# Side-chain swaps in a minibinder against KCTD9

The target was BTB/POZ domain-containing protein KCTD9.

Target sequence: MKVVNRPRGWNFNIDGAPDAGVSVMAPDLSDGLVKLNITDIEFTDGLSIEGAEITEGRPEPIDIKTCVLKRSVFKNILFIESAVKKLDVNNVRFEHCDFSNAAFSGAVIHRAEFVNCKMLGTNFTEAVFRNVSFKDCKCDYAFFSFANFKQVKFDNCGMIQSDFQRAALSKFAFSKCNLTASQFSGVSMRGLDISDCEIEGIIAGAEDLKGAVISSHQAIQLAAVFGLNIKF

Starting binder, 78 residues: MSEEERVALRLHILYRRYTDLAVAAIAQGREDEIRPLRERAHDARDGRSDEREGRLSPAEQIALMRELIAEAERFLAS

Predicted complex (target, then binder):
Amino acid sequence: MKVVNRPRGWNFNIDGAPDAGVSVMAPDLSDGLVKLNITDIEFTDGLSIEGAEITEGRPEPIDIKTCVLKRSVFKNILFIESAVKKLDVNNVRFEHCDFSNAAFSGAVIHRAEFVNCKMLGTNFTEAVFRNVSFKDCKCDYAFFSFANFKQVKFDNCGMIQSDFQRAALSKFAFSKCNLTASQFSGVSMRGLDISDCEIEGIIAGAEDLKGAVISSHQAIQLAAVFGLNIKF
Amino acid sequence: MSEEERVALRLHILYRRYTDLAVAAIAQGREDEIRPLRERAHDARDGRSDEREGRLSPAEQIALMRELIAEAERFLAS
């Protein structure tokens, strides 16, 4: 597979399939999990959960210093407005969870899946993501500024006005995402294929967009970034 | 629009406005002068304040962010 970034000319036949060249290791959940009720969990500093499947819950908003989640599955949990100063996630799947307006600045998240989750306005500023997938999530207004992404994929996610300012993207893909009015200033988008995404109003400079893979229609949407006026 | 989405949008707009002002201050070579305000803004975005324990409510966050924006605006005008 080859992604060609050229300083001149359009290359609409580049290997720009959303999944090309990005491999995300799924969480290892092969060992059996113990089913727990959310009411069995005391959300206090130093919380550590390993090997659990937890379903259905609306805990009071969490405000704790440290939390470690390992080899677990969380389904239908509302973590709205919760905060963890030092969140560590490893081999976890979140399904239909709601993290809206939660604060997870500086989180370290490895081998995780977020499926059908809400992360409206969730704060992941300066987080580190490695081998993480987000599928069918709503991340509108979320903060990913200054985050480090390696082997990460957002698939079919709403990401209106999401903020990736100065994020580092490595082995990173968007597929069928709504990036309307999202912020990419200071992000190298070289080799990033956004051709199947909604990008109206995307905020980025010309240098940020250098080497990005786009559709011909999107070139029209990006004309203003390059000081162009389009006449039909 | 859900209440969660409305809160997220309001906080996003306020924090983006604040960030623009902070960047402007840095461009004027005044980073050291605005650093205390920047630290307070980061805490406010996370729902924290030096003045109390526990997480700020969304209404409290919004009010605090508006106050910090006003301070940043006055700072840049000085």

All structures and outcomes below were predicted by computation, and none was measured experimentally.

## 1. D20S

The predicted effect of D20S on binding was unfavorable. In the starting design, D20 lay in helix 1 and made no lasting contact with the target. The serine mutant could not be placed on the target with confidence, so the contacts offered no explanation. The starting design remained the parent, the best design so far and the basis for the next mutant.

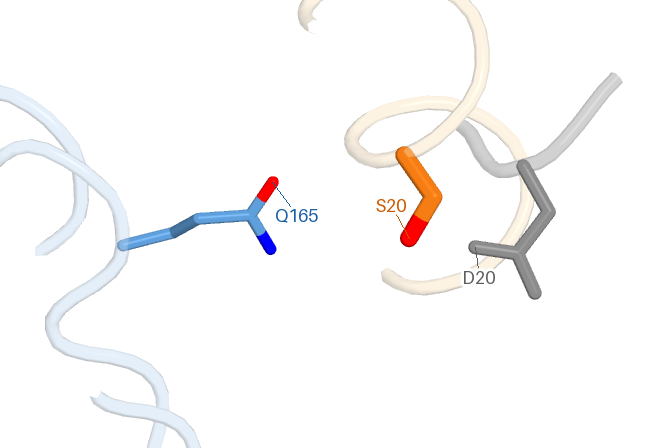
D20S near target Q165, with the old side chain in gray, the new one in orange and target residues in blue. Only one of the repeated predictions is pictured each time, with dashes for its possible hydrogen bonds; some don't hold up in repeat predictions, and the text doesn't count them.

## 2. L9R/R45H

Modelled binding under L9R/R45H was improved. In helix 1, arginine lay against target Y141 just as leucine had. In helix 2, R45 had rested on target T125, whereas H45 met target N123 and F143. A compact histidine ring may fit beside an amide and an aromatic ring better than a long, flexible arginine, but neither swap could be credited separately. Both were carried forward in the new parent.

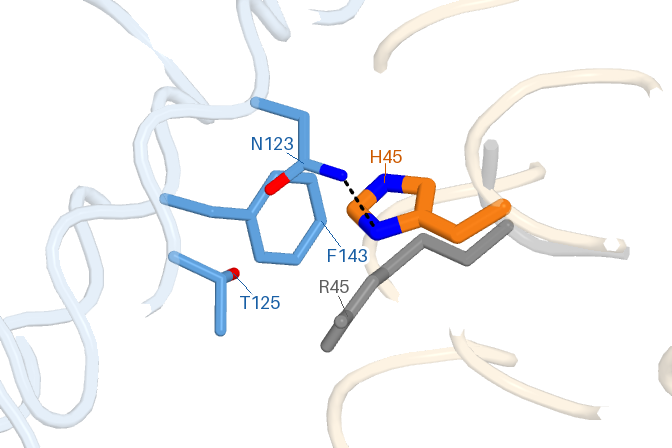
R45H with target N123, T125 and F143.

## 3. R16Q/D46N

In silico, the affinity of the R16Q/D46N mutant declined relative to the parent. R16, in helix 1, had only grazed target D163, A181, Q183 and I203, and glutamine grazed just D163 and Q183. In helix 2, N46 kept the hydrogen bonds of D46 to target S105 and N123 and added contact with A103. Elsewhere, binder T19 reached target F146, while binder E4 left target I80.

Each swap removed a charge, which may have mattered even where hydrogen bonds survived, although their effects could not be separated. Neither was kept.

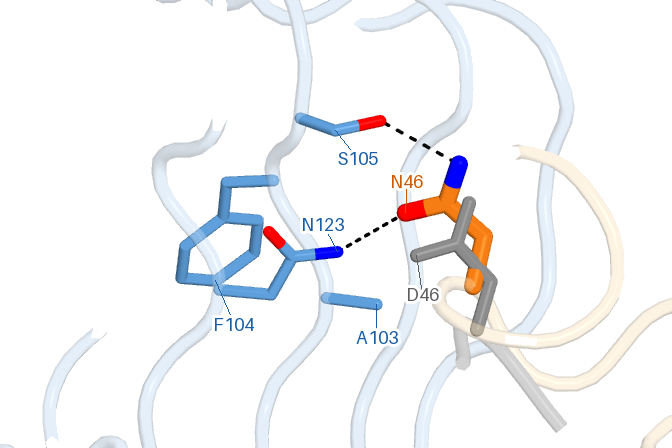
D46N with target A103, F104, S105 and N123.

## 4. V7I

The complex bearing V7I was predicted to be tighter than that of the parent. Valine and isoleucine at this helix 1 position both leaned on target N101. With no new partner involved, the extra methylene group may simply have covered N101 more fully, or isoleucine may have suited the helix better. V7I joined L9R/R45H in the parent.

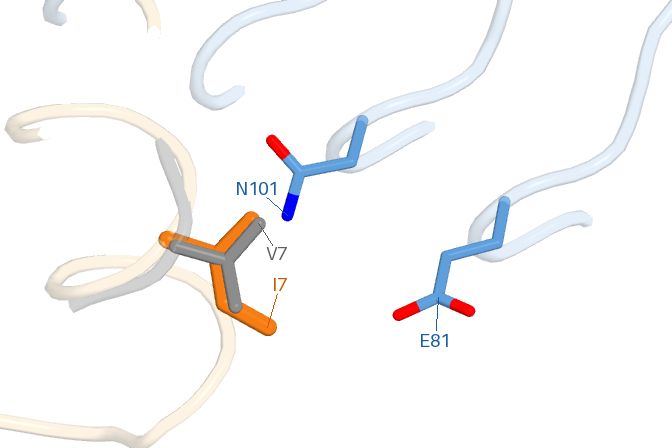
V7I with target E81 and N101.

## 5. D20S/R48Y

The expected grip of the D20S/R48Y mutant on the target was far looser than the parent's. In the parent, loop residue R48 formed a salt bridge with target D63, and D20 had no persistent partner on the target. Tyrosine cannot supply that charge pairing, but the mutant's placement was too uncertain to show its contacts or to assign the loss to either swap. The parent was unchanged.

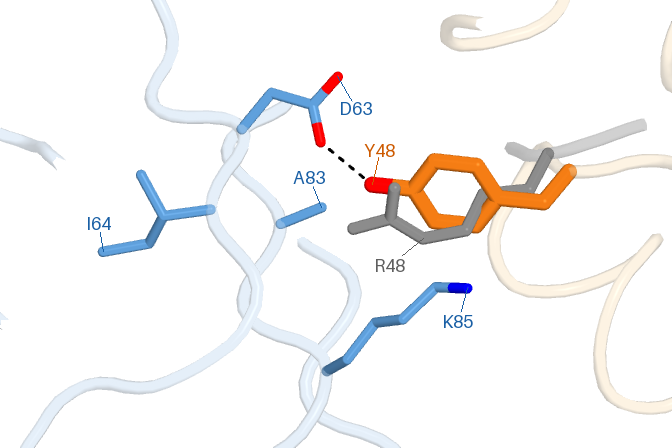
R48Y with target D63, I64, A83 and K85.

## 6. D20S

On its own, D20S weakened the predicted interaction of the current parent with the target. Neither aspartate nor serine held a stable target contact, so the cause was not visible at the interface. D20 sits about a helical turn from binder R16 and R17, and its negative charge may steady helix 1 or help orient those side chains. The swap was discarded.

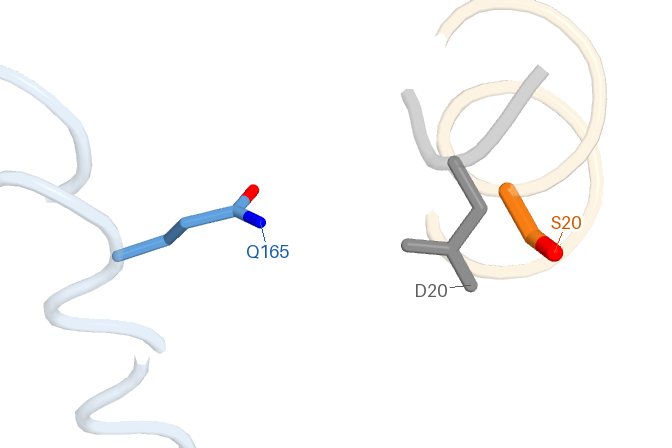
D20S near target Q165.

## 7. H42Q/R48Y

The computed effect of H42Q/R48Y on binding was unfavorable. H42, in helix 2, had brushed target S105 and E126, and glutamine made similarly faint contact with S105, N123 and T125. Y48 replaced the salt bridge to target D63 with a hydrogen bond and lay against D63 and K85.

Binder R55 also lost its hydrogen bond to the backbone of target S82, and binder P58 came away from target E81. These losses suggested a disturbance around the loop and helix 3, and neither swap was retained.

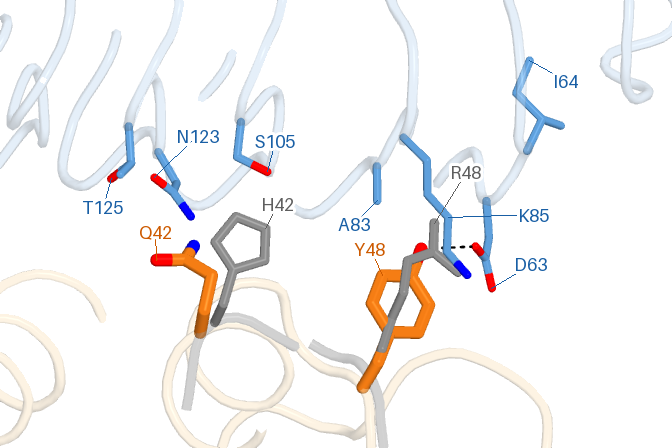
H42Q/R48Y with target D63, I64, A83, K85, S105, N123 and T125.

## 8. R48Y

Predicted binding under R48Y alone was essentially preserved. Tyrosine again hydrogen-bonded to target D63 and rested on D63 and K85. The backbone of binder A8 gained a hydrogen bond to target N101, while binder R55 lost its bond to the S82 backbone of the target.

The new contacts apparently offset the lost ones. By comparison, the decline in the previous mutant probably involved H42Q, at least alongside Y48. With no clear gain, the parent kept R48.

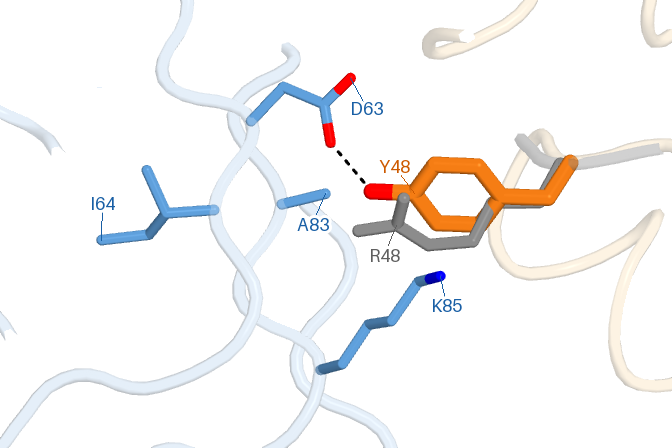
R48Y with target D63, I64, A83 and K85.

## 9. R9K

In silico, the affinity of the R9K mutant was on par with the parent's. In this parent, R9 both lay against target Y141 and hydrogen-bonded to it, whereas lysine kept only the packing. The hydrogen bond therefore seemed to contribute little, and the long aliphatic stem common to both residues may have been sufficient. R9 stayed.

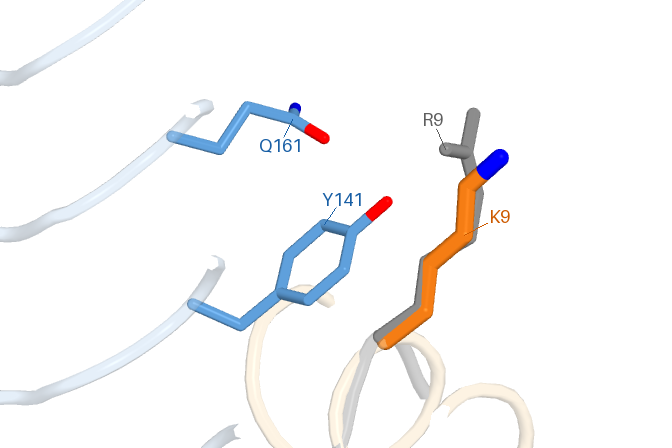
R9K with target Y141 and Q161.

## 10. H12Y

The modelled complex bearing H12Y was likely tighter than that of the parent. H12, in helix 1, had nestled against target Y141, F143 and Q161 and hydrogen-bonded to the Q161 backbone. Tyrosine retained all of this and extended to target S162 and D163. Its longer aromatic side chain probably covered more of the patch, while its hydroxyl could still serve the backbone bond. H12Y was added to the parent.

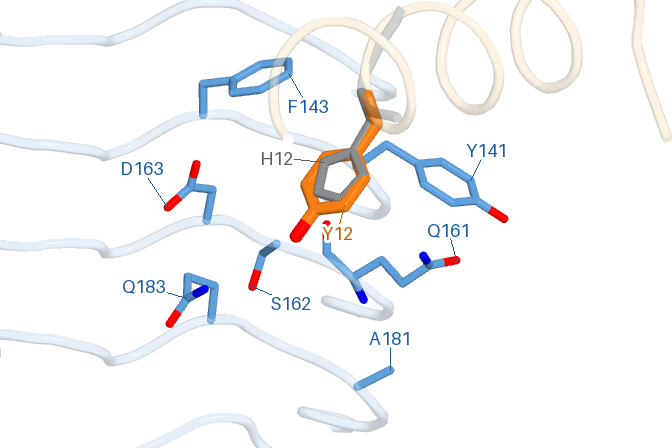
H12Y with target Y141, F143, Q161, S162, D163, A181 and Q183.

## 11. Y15L/D20S

The predicted grip of the Y15L/D20S mutant was much looser than the parent's. Leucine, like tyrosine, touched target F143 from helix 1, and position 20 again had no settled target contact. The visible damage was at binder R16, which lost the salt bridge to target D163, the hydrogen bond to Q165 and the contact with Q183 that it made in this parent.

Either swap might have unsettled this nearby arginine. Since D20S had already been unfavorable alone, the loss could not be laid on Y15L. Both were dropped.

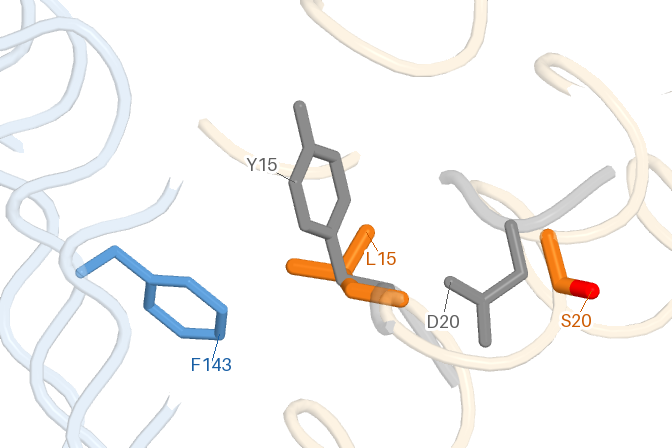
Y15L/D20S with target F143.

## 12. E4A

E4A left the computed interaction with the target largely alone. Near the start of helix 1, E4 had lain against target I80 and S100 and hydrogen-bonded through its backbone to N101. Alanine gave up the packing but kept the bond, which needs no particular side chain. The glutamate thus appeared dispensable in this setting, but removing it brought no advantage and the parent kept E4.

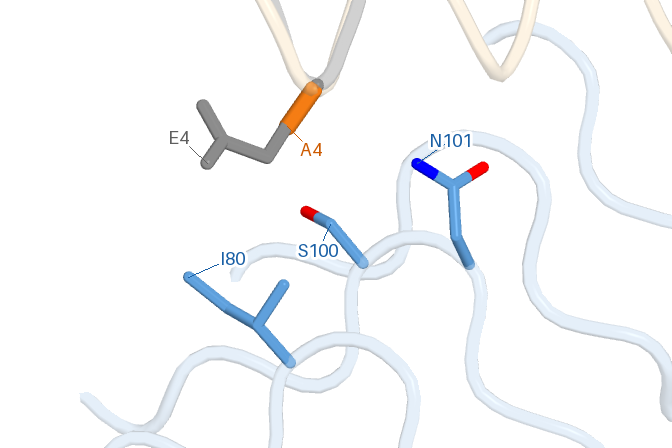
E4A with target I80, S100 and N101.

## 13. R16Y

The predicted effect of R16Y on binding was strongly unfavorable. R16 had formed a salt bridge with target D163, hydrogen-bonded to Q165 and lain against D163 and Q183. Tyrosine only skimmed D163 and Q183. This acidic, amide-rich patch seemed to call for a flexible, positively charged hydrogen-bond donor, consistent with the earlier decline of the mutant containing R16Q. The swap was rejected.

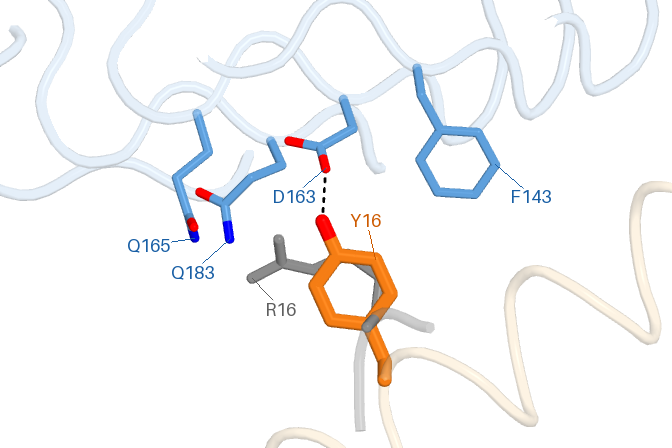
R16Y with target F143, D163, Q165 and Q183.

## 14. E5I

Modelled binding under E5I was impaired. E5, in helix 1, had rested on target L120 and Y141 and formed a salt bridge with K138, despite lying close to the like-charged D140. Isoleucine retained only the L120 contact. Any relief from repulsion by D140 was apparently outweighed by the loss of K138 and Y141, so E5 was kept.

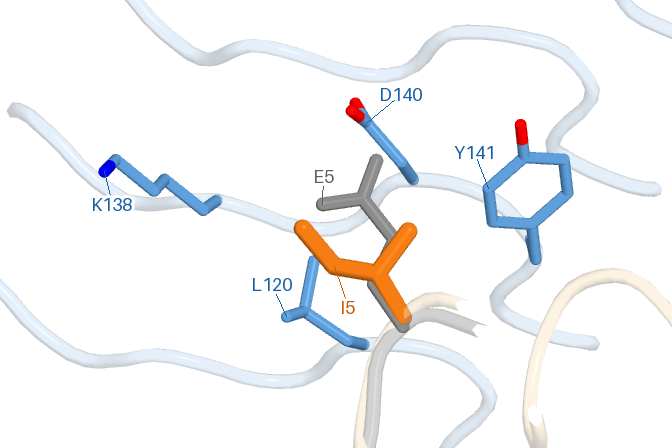
E5I with target L120, K138, D140 and Y141.

## 15. E4A/R48Y

In silico, the affinity of the E4A/R48Y mutant fell below the parent's. A4 kept its backbone bond to target N101 but lost I80 and S100. Y48 again traded the salt bridge with target D63 for a hydrogen bond and contact with D63 and K85, and binder R55 again released the backbone of target S82.

Each swap had been roughly neutral alone, although R48Y was tested on an earlier parent. Small costs may have accumulated, and the pair was not adopted.

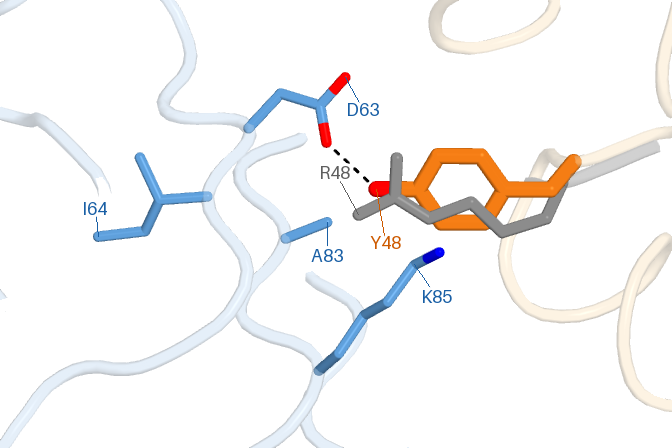
R48Y with target D63, I64, A83 and K85.

## 16. D46M

The complex bearing D46M was expected to be far looser than that of the parent. D46 had sat against target A103 and hydrogen-bonded to S105 and N123. Methionine merely touched S105, and binder R55 lost its bond to the backbone of target S82. A longer, nonpolar side chain probably left the target's hydroxyl and amide groups without a suitable partner. D46 was retained.

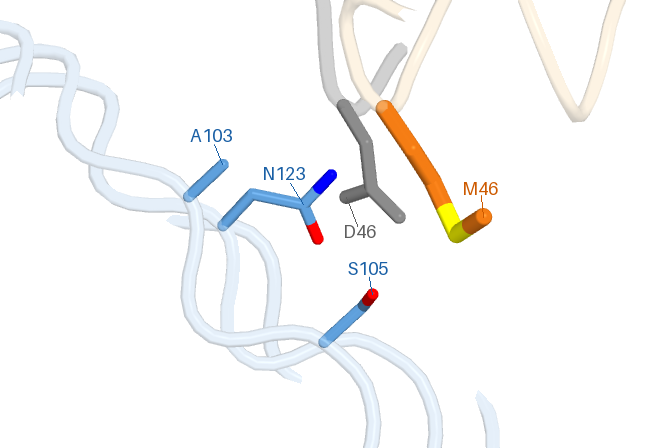
D46M with target A103, S105 and N123.

## 17. E4A/D20S

The computed grip of the E4A/D20S mutant was far looser than the parent's. A4 kept only the backbone bond to target N101, S20 made no durable target contact, and binder E5 lost its salt bridge with target K138. The earlier single swaps pointed to D20S as the likelier liability, possibly compounded by E4A. Neither was carried forward.

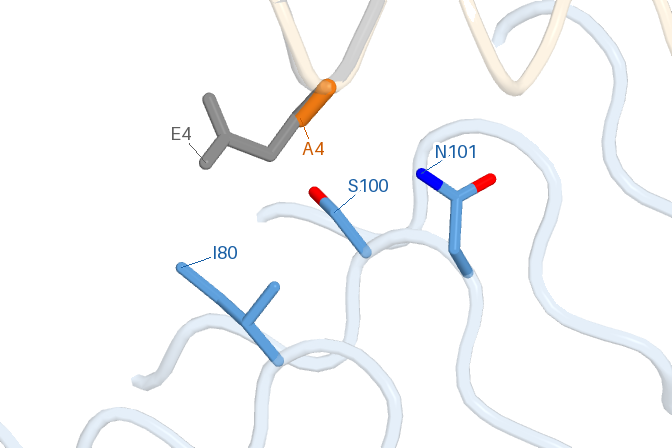
E4A with target I80, S100 and N101.

## Final design and what the target favors

The best design was the parent established by mutant 10, carrying V7I/L9R/H12Y/R45H. Its predicted binding was far better than that of the starting design, and its interface was modelled with confidence.

Final sequence: MSEEERIARRLYILYRRYTDLAVAAIAQGREDEIRPLRERAHDAHDGRSDEREGRLSPAEQIALMRELIAEAERFLAS

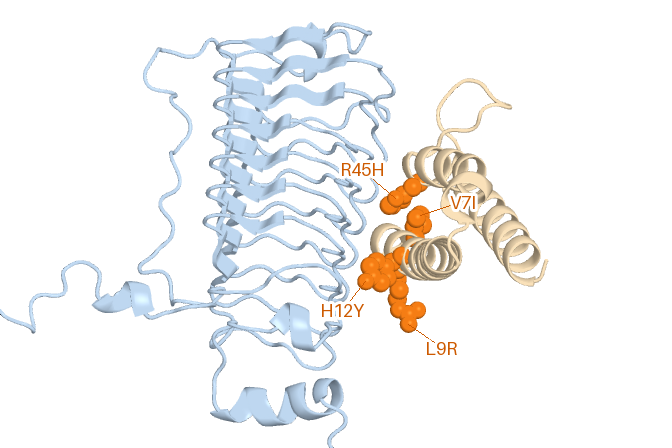
The whole final complex, with the target in pale blue, the binder in pale orange and side chains that differ from the start as orange spheres.

Along helix 1, the predictions favored tyrosine at binder position 12, spanning target Y141, F143 and Q161 to D163, and isoleucine over valine at position 7, against target N101. Arginine and lysine served equally at position 9, on target Y141. Binder A8 lay on target L120 and Y141, and binder Y15 and H45 both met target F143, although none of these was tested in isolation.

Around that packing, the predictions favored matched charges and hydrogen bonds: binder E5 with target K138, binder R16 with target D163 and Q165, and a short polar residue, best represented by D46, with target S105 and N123. In the loop, binder R48 paired with target D63, and the untested R55 bonded to the backbone of target E81, S82 and N101.

The predictions disfavored hydrophobic or aromatic replacements at binder positions 5, 16 and 46, as well as combining E4A with R48Y, though each was tolerated singly. They also favored keeping D20, since every mutant with serine there fared worse even though the aspartate had no lasting contact with the target.